# Antibody substitutions against a molybdopterin synthase sulfur carrier

The target was a bacterial molybdopterin synthase sulfur carrier subunit, a small protein that delivers sulfur during molybdenum cofactor synthesis. The site examined spanned strands and loops bearing both hydrophobic and charged side chains.

Target: MAVAIAVRVRLFARLREVAGTETEALRVPPGSTLAEVYDTLCGKHPALPHRESVRSALNQEFADWSATVAEGDEVAFIPPVSGGLRCATT

Starting Fv: VH: EVQLVESGGGLVQPGRSLTLSCGASGFTVSVHAMHWVRQAPGKGLEWVSGIYKYSDRAGYADSVKGRFIISRDNAKNSLYLHMRSLTAEDTALYYCAKIVLIGPPADRDGDYWGQGTLVTVSS VL: QSVLTQPPSVSAAPGQKVAISCSGSTSDDDFVLVSWYQQFPGTAPKLLLYDNDKRLSGIPDRFSGSKSGTSATLGITGLQTGDEAVYFCSTIDFTREQELFGGGTKLTVL

The two are predicted to dock like this:
């Protein structure tokens, strides 16, 4: 079995409030996308907004949801100013 | 040493097209998000366009959407801005930049900016 | 298009201190991430502070940042003639995935 990779997740504004933490360490399968990282986070924090209303960054730069993560990457999720739909199971 | 060098600016008439180039050295443009930012004379900075890291997906400011196209050539380690349908409001110094949008907590590599290339749109 | 509002100029004597304000639009934006840039004549902007109050490595601690509501402030103490420059604030418009800049504040050290 492939060994899971570690990423650090930074959460801002409303996402930080909903999750109850500014940072979270996640272990995800090798080759995971930003979308899959967020979906993993939604499994832990079901009150997070649906990722359609969230922006993602990889190592301090905006990145598409299809971008893959690597061991030791920093991932950031930033909500819209106004509300959106809550996380669905996806 | 990181260096960004813009070129291709000049005096153009309204309605015409112009392509700006940005040569990069000291880092690889294909693995970073890259940006064009402009500064009109006596005004502040305006973000124009950005191209995503690891992909050709790009975003544009509303003022240029549909008229400007950002691209990069990984073999030449270069960034481009193709500008169409220019108006006087596009007159500015255009910077090529690698911008850190979400701060680097421990890295001295903050932003990298070129010196800019001047575009003047005048009849 | 949203623009961040800064005073056009401020001045003070060497050794004194100044505060440069930056305020957002009256929309629902909260100034989640504010950055400050320094620009000398004929040069590109240079990042000073990020994440509201964090200094980039190598920036002296006489440069400080703060944020309250829709307003942010760059503080500079112990002014030196070499601090004479234009200072810009910036933030991220998360809804539009765009960076917003202020109009700049010219600091004169008399």
């Amino acid at each position: 079995m492939a060994v899971a990779i570690a990423v650090r997740v930074r959460l801002f504004a409303r996402l930080r409030e909903v999750a109850g933490t500014e940072t979270e360490a996640l272990r995800v399968p090798p080759g995971s996308t930003l979308a899959e990282v967020y979906d993993t986070l939604c499994g832990k924090h079901p009150a997070l907004p649906h990722r359609e209303s969230v922006r993602s960054a990889l190592n301090q730069e905006f990145a598409d949801w299809s971008a893959t993560v690597a061991e030791g990457d920093e991932v950031a999720f930033i909500p819209p100013v106004s509300g959106g739909l809550r996380c669905a199971t996806t | 040493e990181v260096q960004l060098v813009e070129s291709g600016g000049g005096l153009v008439q309204p309605g015409r097209s112009l392509t700006l180039s940005c040569g990069a050295s000291g880092f690889t443009v294909s693995v970073h998000a890259m940006h064009w930012v402009r500064q009109a004379p006596g005004k502040g900075l305006e973000w124009v366009s950005g191209i995503y890291k690891y992909s050709d997906r790009a975003g544009y400011a509303d003022s240029v959407k549909g008229r400007f196209i950002i691209s990069r050539d990984n073999a030449k380690n270069s960034l481009y801005l193709h500008m169409r349908s220019l108006t006087a409001e596009d007159t500015a110094l255009y910077y090529c930049a690698k911008i850190v949008l979400i701060g680097p907590p421990a890295d001295r590599d903050g932003d990298y900016w070129g010196q800019g290339t001047l575009v003047t749109v005048s009849s | 298009q949203s623009v961040l509002t800064q005073p056009p100029s401020v001045s003070a004597a060497p050794g004194q201190k100044v505060a440069i304000s930056c305020s957002g639009s009256t929309s629902d934006d909260d100034f989640v991430l504010v950055s400050w840039y320094q620009q000398f004549p004929g040069t590109a902007p240079k990042l000073l502070l990020y994440d509201n109050d964090k200094r980039l490595s190598g920036i002296p601690d006489r440069f400080s940042g703060s944020k309250s509501g829709t307003s942010a402030t760059l503080g500079i103490t112990g002014l030196q003639t070499g601090d004479e420059a234009v200072y810009f604030c910036s933030t991220i418009d998360f809804t539009r995935e765009q960076e917003l800049f202020g109009g700049g504040t010219k600091l004169t050290v008399l």

All structures and effects on binding were computed, not measured. Each round modified the reference, the best design so far, beginning with an Fv that could not be reliably placed on the target. Numbering is sequential along each chain; antibody residues are marked VH or VL, and unmarked residues are the target's.

## Round 1: CDR-H2

VH Arg57→Ser was predicted to be harmful. It replaced a long, positive side chain with a short, neutral one, but neither version docked convincingly, so no contact explained the drop.

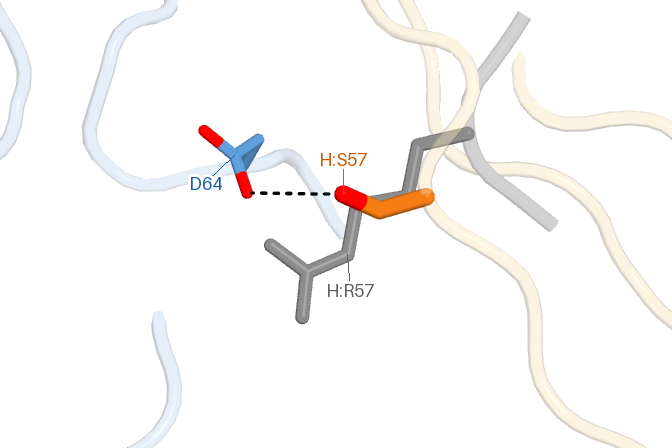
VH Arg57→Ser is shown with Asp64, with old side chains in gray, new ones in orange and target residues in blue. Only one of the repeated predictions is pictured each time, with dashes for its possible hydrogen bonds; the discussion ignores those that don't recur across predictions.

## Round 2: CDR-H3 and CDR-L1

VH Pro104→Ser/Asp107→Phe with VL Asp28→Thr/Leu33→Ile greatly improved predicted binding and became the reference. A defined pose emerged in which VH Ser104 hydrogen-bonded to Glu74, as proline's side chain could not, and VL Ile33 lay against Phe12. VL Thr28 grazed Pro80, while VH Phe107 had no stable partner. The credit belonged to the set as a whole.

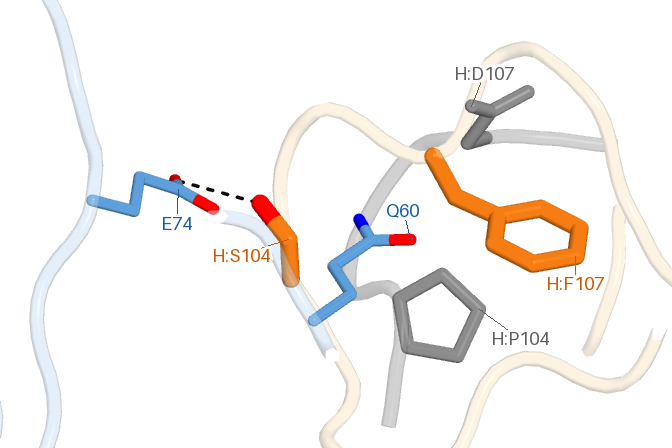
VH Pro104→Ser/Asp107→Phe is shown with Gln60 and Glu74.

## Round 3: CDR-H2, CDR-H3 and CDR-L1

VH Tyr54→Glu/Arg57→Gly/Ile102→Ser with VL Val32→Ile ranked far lower, and the pose became unreliable. VH Tyr54 had rested on Leu58, Asn59, Glu61 and Ala63, hydrogen-bonding to Asn59, while VH Arg57 had formed a salt bridge with Asp64. VH Ile102 had contacted Gln60, and VL Val32 had met Phe12 and Ile78. Stripping these VH side chains while adding negative charge near an acidic loop probably contributed.

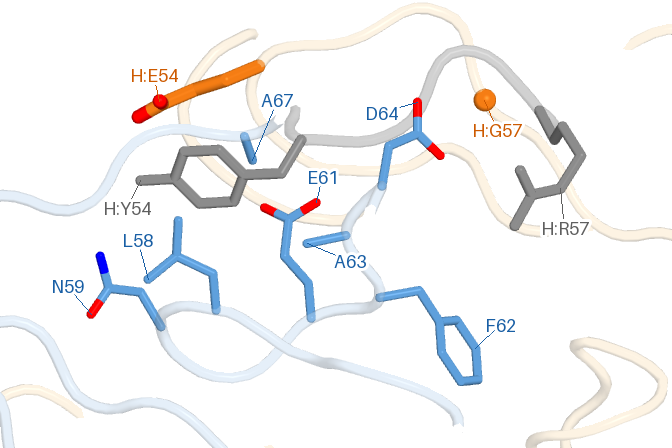
VH Tyr54→Glu/Arg57→Gly is overlaid on the earlier pose beside Leu58, Asn59, Glu61 and Asp64.

## Round 4: CDR-H2, CDR-H3 and CDR-L1

VH Tyr52→Asp/Tyr54→Ser/Ile102→Ala with VL Asp29→Gly was expected to reduce affinity sharply. The model again found no dependable placement. VH Tyr52 had covered Glu61 and Phe62, so shrinking it along with VH Tyr54 and VH Ile102 likely removed too much packing surface. VL Asp29 had only brushed Pro80.

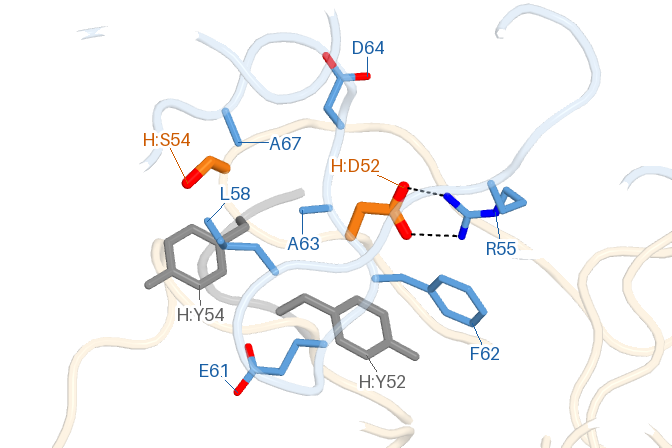
VH Tyr52→Asp/Tyr54→Ser is shown with Leu58, Glu61, Phe62 and Ala63.

## Round 5: CDR-H2

Predicted binding was reduced by VH Ser55→Lys. Serine had sat against Ala63 and hydrogen-bonded to Asp64, whereas lysine only skimmed Asp64 and Ser66. Hydrogen bonds from neighboring VH Tyr54 and VH Asp56 also disappeared. A short hydroxyl side chain apparently suited this spot better than a long one with complementary charge.

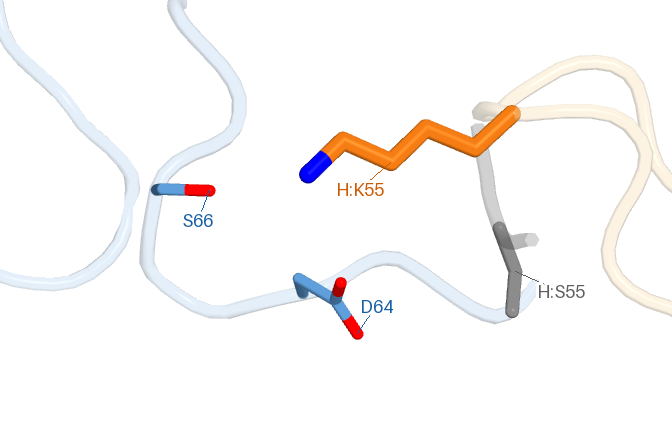
VH Ser55→Lys is shown with Asp64 and Ser66, with the old binder overlaid on the new pose.

## Round 6: CDR-H2, CDR-H3, CDR-L1 and CDR-L3

VH Asp56→Tyr/Ser104→Gly with VL Asp29→Asn/Phe94→Leu ranked lower. The VH substitutions gave up hydrogen bonds to Asp64 and Glu74, and the VH Arg57 salt bridge was lost. VL Phe94 had reached Arg55, Phe62 and Ile78, but leucine kept only Ile78; VL Asn29 remained peripheral. These losses seemingly outweighed relief of the like-charge pairing at Asp64 and a new salt bridge from VL Glu97 to Arg55.

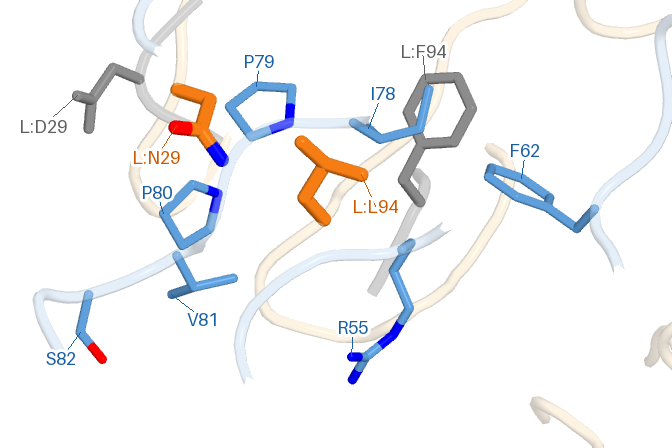
VL Asp29→Asn/Phe94→Leu is shown with Arg55, Phe62, Ile78 and Pro80.

## Round 7: CDR-H2 and CDR-L3

VH Lys53→Arg with VL Phe94→Trp was predicted to be very harmful, leaving no trustworthy pose. VH Lys53 had made a backbone hydrogen bond to Glu61. Both replacements were bulkier, and tryptophan may have crowded the patch around Phe62 and Ile78, though this round could not separate their effects.

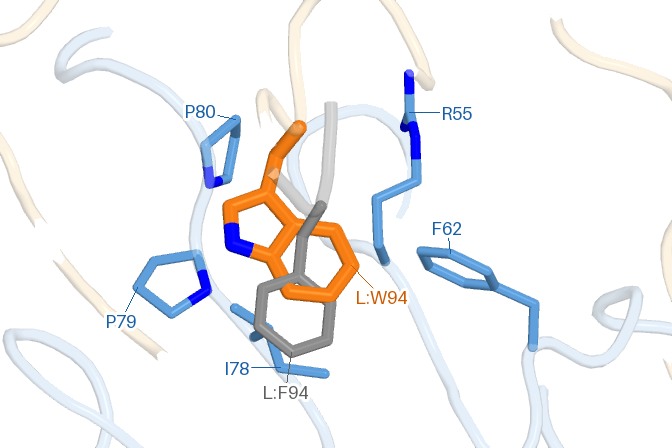
VL Phe94→Trp is shown with Arg55, Phe62 and Ile78.

## Round 8: CDR-H2

VH Lys53→Arg alone reduced predicted binding. It was enough to unsettle the pose despite preserving the charge, which the earlier backbone bond to Glu61 did not explain. The drop was smaller than in round 7, suggesting that tryptophan had carried an additional cost.

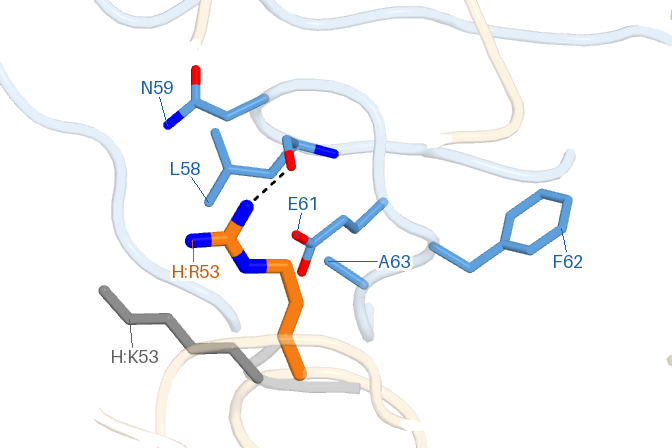
VH Lys53→Arg is shown with Asn59, Glu61 and Phe62.

## Round 9: CDR-L3

VL Phe94→Val was expected to enhance affinity and was carried forward. Valine gave up Phe62, retained Arg55 and Ile78, and added Pro79 and Pro80. As the pose shifted, VH His32 gained a hydrogen bond to Glu61, while VH Lys53 and VH Tyr54 lost theirs to Glu61 and Asn59. A compact, branched side chain may have nestled better beside the prolines, which neither phenylalanine nor leucine had packed against.

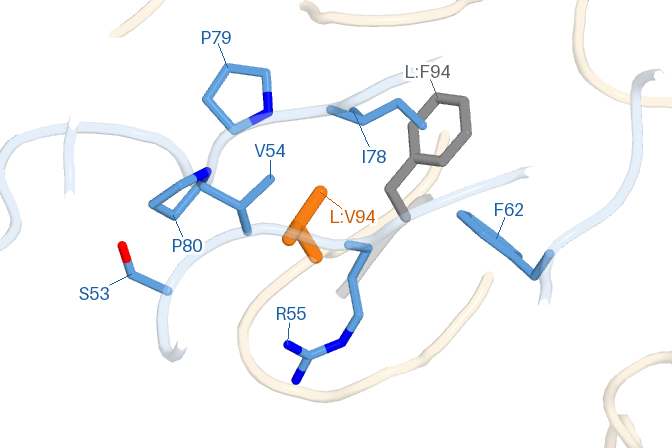
VL Phe94→Val is shown with Arg55, Phe62, Ile78, Pro79 and Pro80.

## Round 10: CDR-H3 and CDR-L1

VH Asp111→Ala with VL Phe31→Asp left predicted binding essentially unchanged and was not kept. Neither original residue had held a consistent contact, nor did the alanine. VL Asp31 formed a salt bridge with Arg16 and hydrogen-bonded to the Ala13 backbone, but VL Val32 left Phe12 and Ile78. Polar gains may have been offset by lost hydrophobic packing.

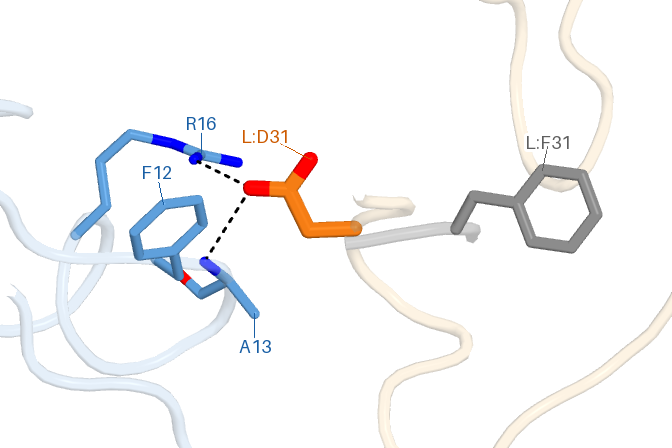
VL Phe31→Asp is shown with Phe12, Ala13 and Arg16, with the old binder overlaid on the new pose.

## Round 11: CDR-H1 and CDR-H3

VH Val31→Ser/Gly103→Pro ranked higher and became the reference. VH Ser31 dropped valine's marginal contact with Glu61, while VH Pro103 retained glycine's backbone hydrogen bond to Arg10. A shift in pose restored the bonds from VH Lys53 to Glu61 and VH Tyr54 to Asn59, at the expense of the VH His32 bond. Proline may have stiffened CDR-H3 favorably, but neither substitution was tested alone.

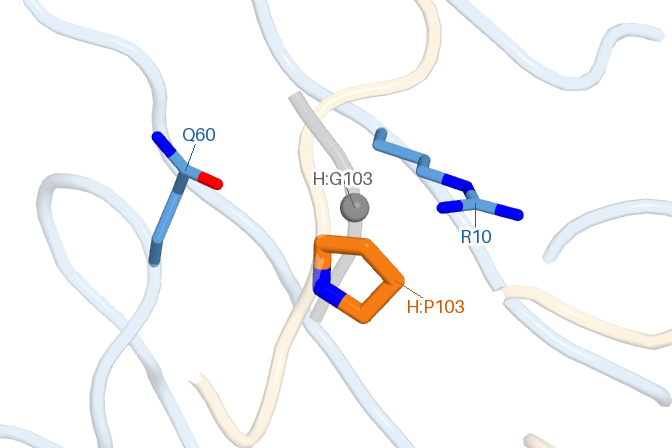
VH Gly103→Pro is shown with Arg10 and Gln60.

## Round 12: CDR-L1

VL Val32→Arg was predicted to be harmful. Arginine reached Ala13, Ile78 and the Pro79 backbone but abandoned valine's packing on Phe12, and VL Thr28 lost Pro80. This largely nonpolar surface probably accommodated a small hydrophobic group better than a charged one.

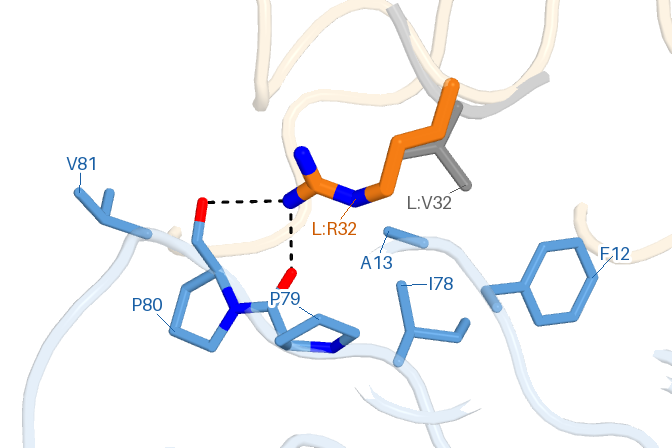
VL Val32→Arg is shown with Phe12, Ala13, Ile78 and Pro79.

## Round 13: CDR-H3

With VH Ile102→Phe, predicted binding was reduced. Isoleucine had nestled among Phe12, Ala57, Gln60, Glu61, Phe62 and Ile78, its backbone bonded to that of Gln60. Phenylalanine preserved all of this except the Phe12 contact. Despite small gains nearby, a flat ring seemed to fit less well than a branched chain.

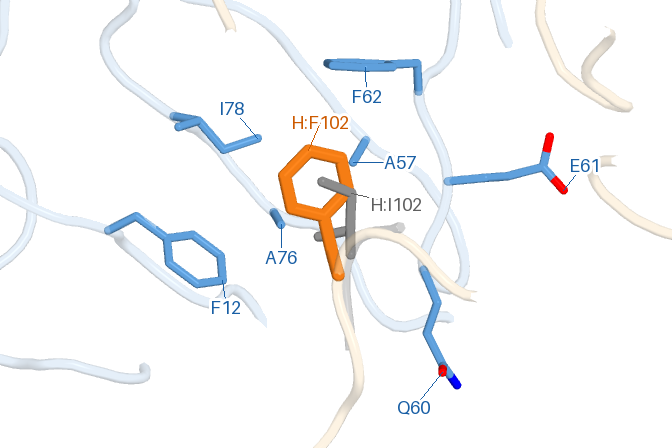
VH Ile102→Phe is shown with Phe12, Ala57, Gln60, Phe62 and Ile78.

## Round 14: CDR-L1

VL Asp30→Glu was predicted to be harmless, though without enough benefit to replace the reference. Aspartate had no lasting target contact, and the longer glutamate merely grazed Ala13, consistent with a tolerant position at the rim.

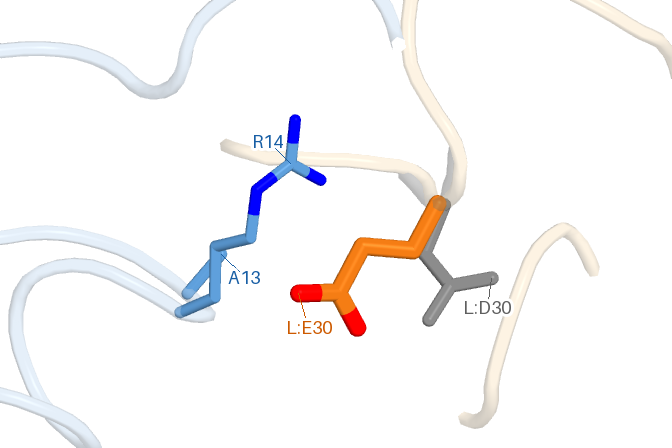
VL Asp30→Glu is shown with Ala13 and Arg14.

## Round 15: CDR-H3

VH Phe107→Gln ranked about level with the reference, which was retained. Phenylalanine had only brushed Gln60, and glutamine made no persistent contact, suggesting that the ring contributed little directly.

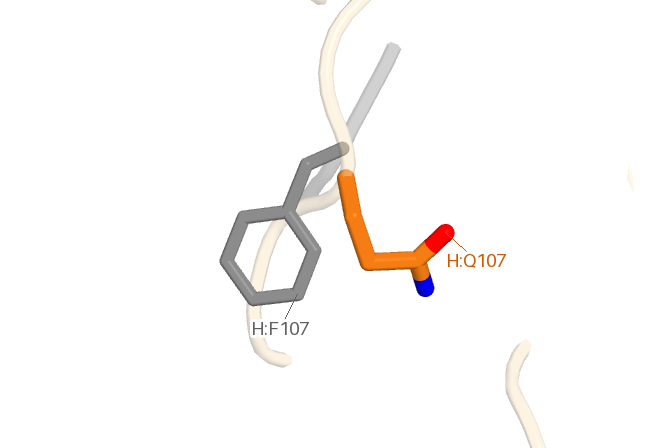
VH Phe107→Gln is shown with no target residue close enough to be drawn.

## Round 16: CDR-H2

VH Tyr54→Phe was expected to reduce affinity. The ring stayed on Leu58 and Ala63 and the backbone bond to Asp64 survived, but the hydrogen bond to Asn59 and packing on Asn59 and Glu61 were lost. The hydroxyl therefore appeared to help seat the ring, although round 9 had gained ground without that hydrogen bond.

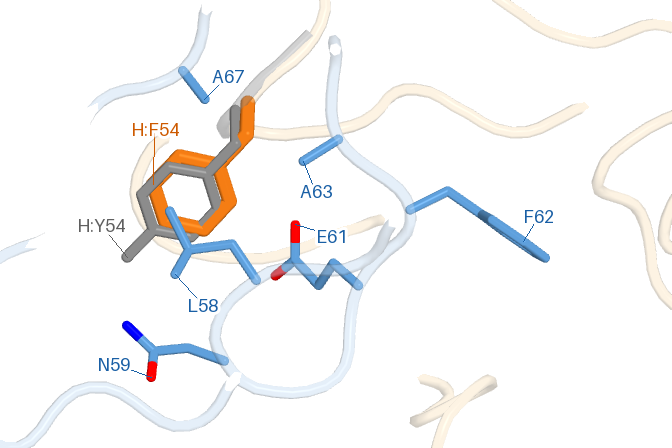
VH Tyr54→Phe is shown with Leu58, Asn59, Glu61 and Ala63.

## Round 17: CDR-H2, CDR-H3 and CDR-L3

VH Tyr54→Leu/Leu101→Phe/Pro103→Glu with VL Ile92→Val ranked far lower. Of tyrosine's contacts, VH Leu54 kept only a glancing one with Leu58, and VH Glu103 lost the backbone bond to Arg10. VH Phe101 and VL Val92 still met Phe62, but the pose moved and VH Ser55 and VH Asp56 lost their bonds to Asp64. A loosened CDR-H2 was a plausible cause, though no single substitution could be blamed.

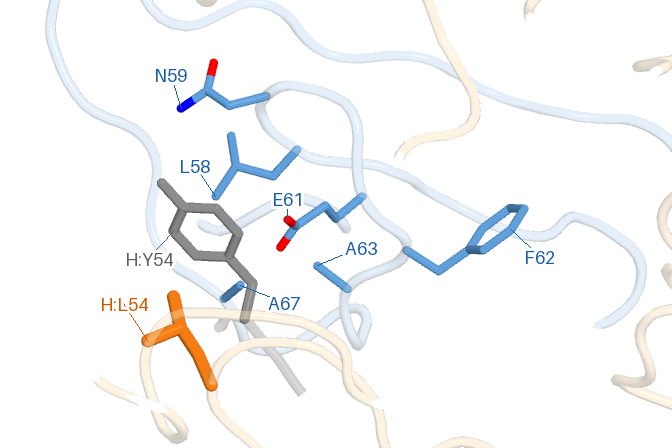
VH Tyr54→Leu is shown with Leu58, Asn59, Glu61 and Ala63.

## The final design and what the target favored

The best design came from round 11 and carried VH Val31→Ser/Gly103→Pro/Pro104→Ser/Asp107→Phe with VL Asp28→Thr/Leu33→Ile/Phe94→Val. It ranked far above the start, with a moderately confident predicted interface.

Final Fv: VH: EVQLVESGGGLVQPGRSLTLSCGASGFTVSSHAMHWVRQAPGKGLEWVSGIYKYSDRAGYADSVKGRFIISRDNAKNSLYLHMRSLTAEDTALYYCAKIVLIPSPAFRDGDYWGQGTLVTVSS VL: QSVLTQPPSVSAAPGQKVAISCSGSTSTDDFVIVSWYQQFPGTAPKLLLYDNDKRLSGIPDRFSGSKSGTSATLGITGLQTGDEAVYFCSTIDVTREQELFGGGTKLTVL

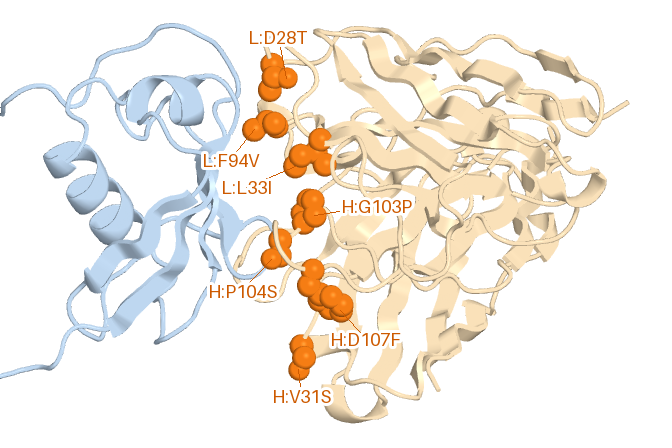
The final complex is shown with the target in pale blue, the binder in pale orange and side chains differing from the start as orange spheres.

The predictions favored branched aliphatic side chains over the hydrophobic surface formed by Phe12, Phe62, Ile78 and Pro80. VH Ile102 sat centrally, VL Val32 and VL Ile33 covered Phe12, and VL Val94 met Ile78 and Pro80.

Along the stretch from Leu58 to Asp64, they favored a hydroxyl-bearing ring at VH 54, a small hydrogen-bonding serine at VH 55 and lysine over arginine at VH 53. VH Pro103 and VH Ser104, each introduced alongside other substitutions, bonded to Arg10 and Glu74 respectively. Modelled salt bridges joined VH Arg57 to Asp64, VL Asp51 to Arg10 and VL Glu97 to Arg55.

The predictions argued against aromatic rings at VH 102 or VL 94, long positive side chains at VH 55 or VL 32, and every tested replacement of VH Tyr54. VL 30 and VH 107 tolerated the changes tried, and new polar contacts brought no predicted gain when they displaced packing on Phe12.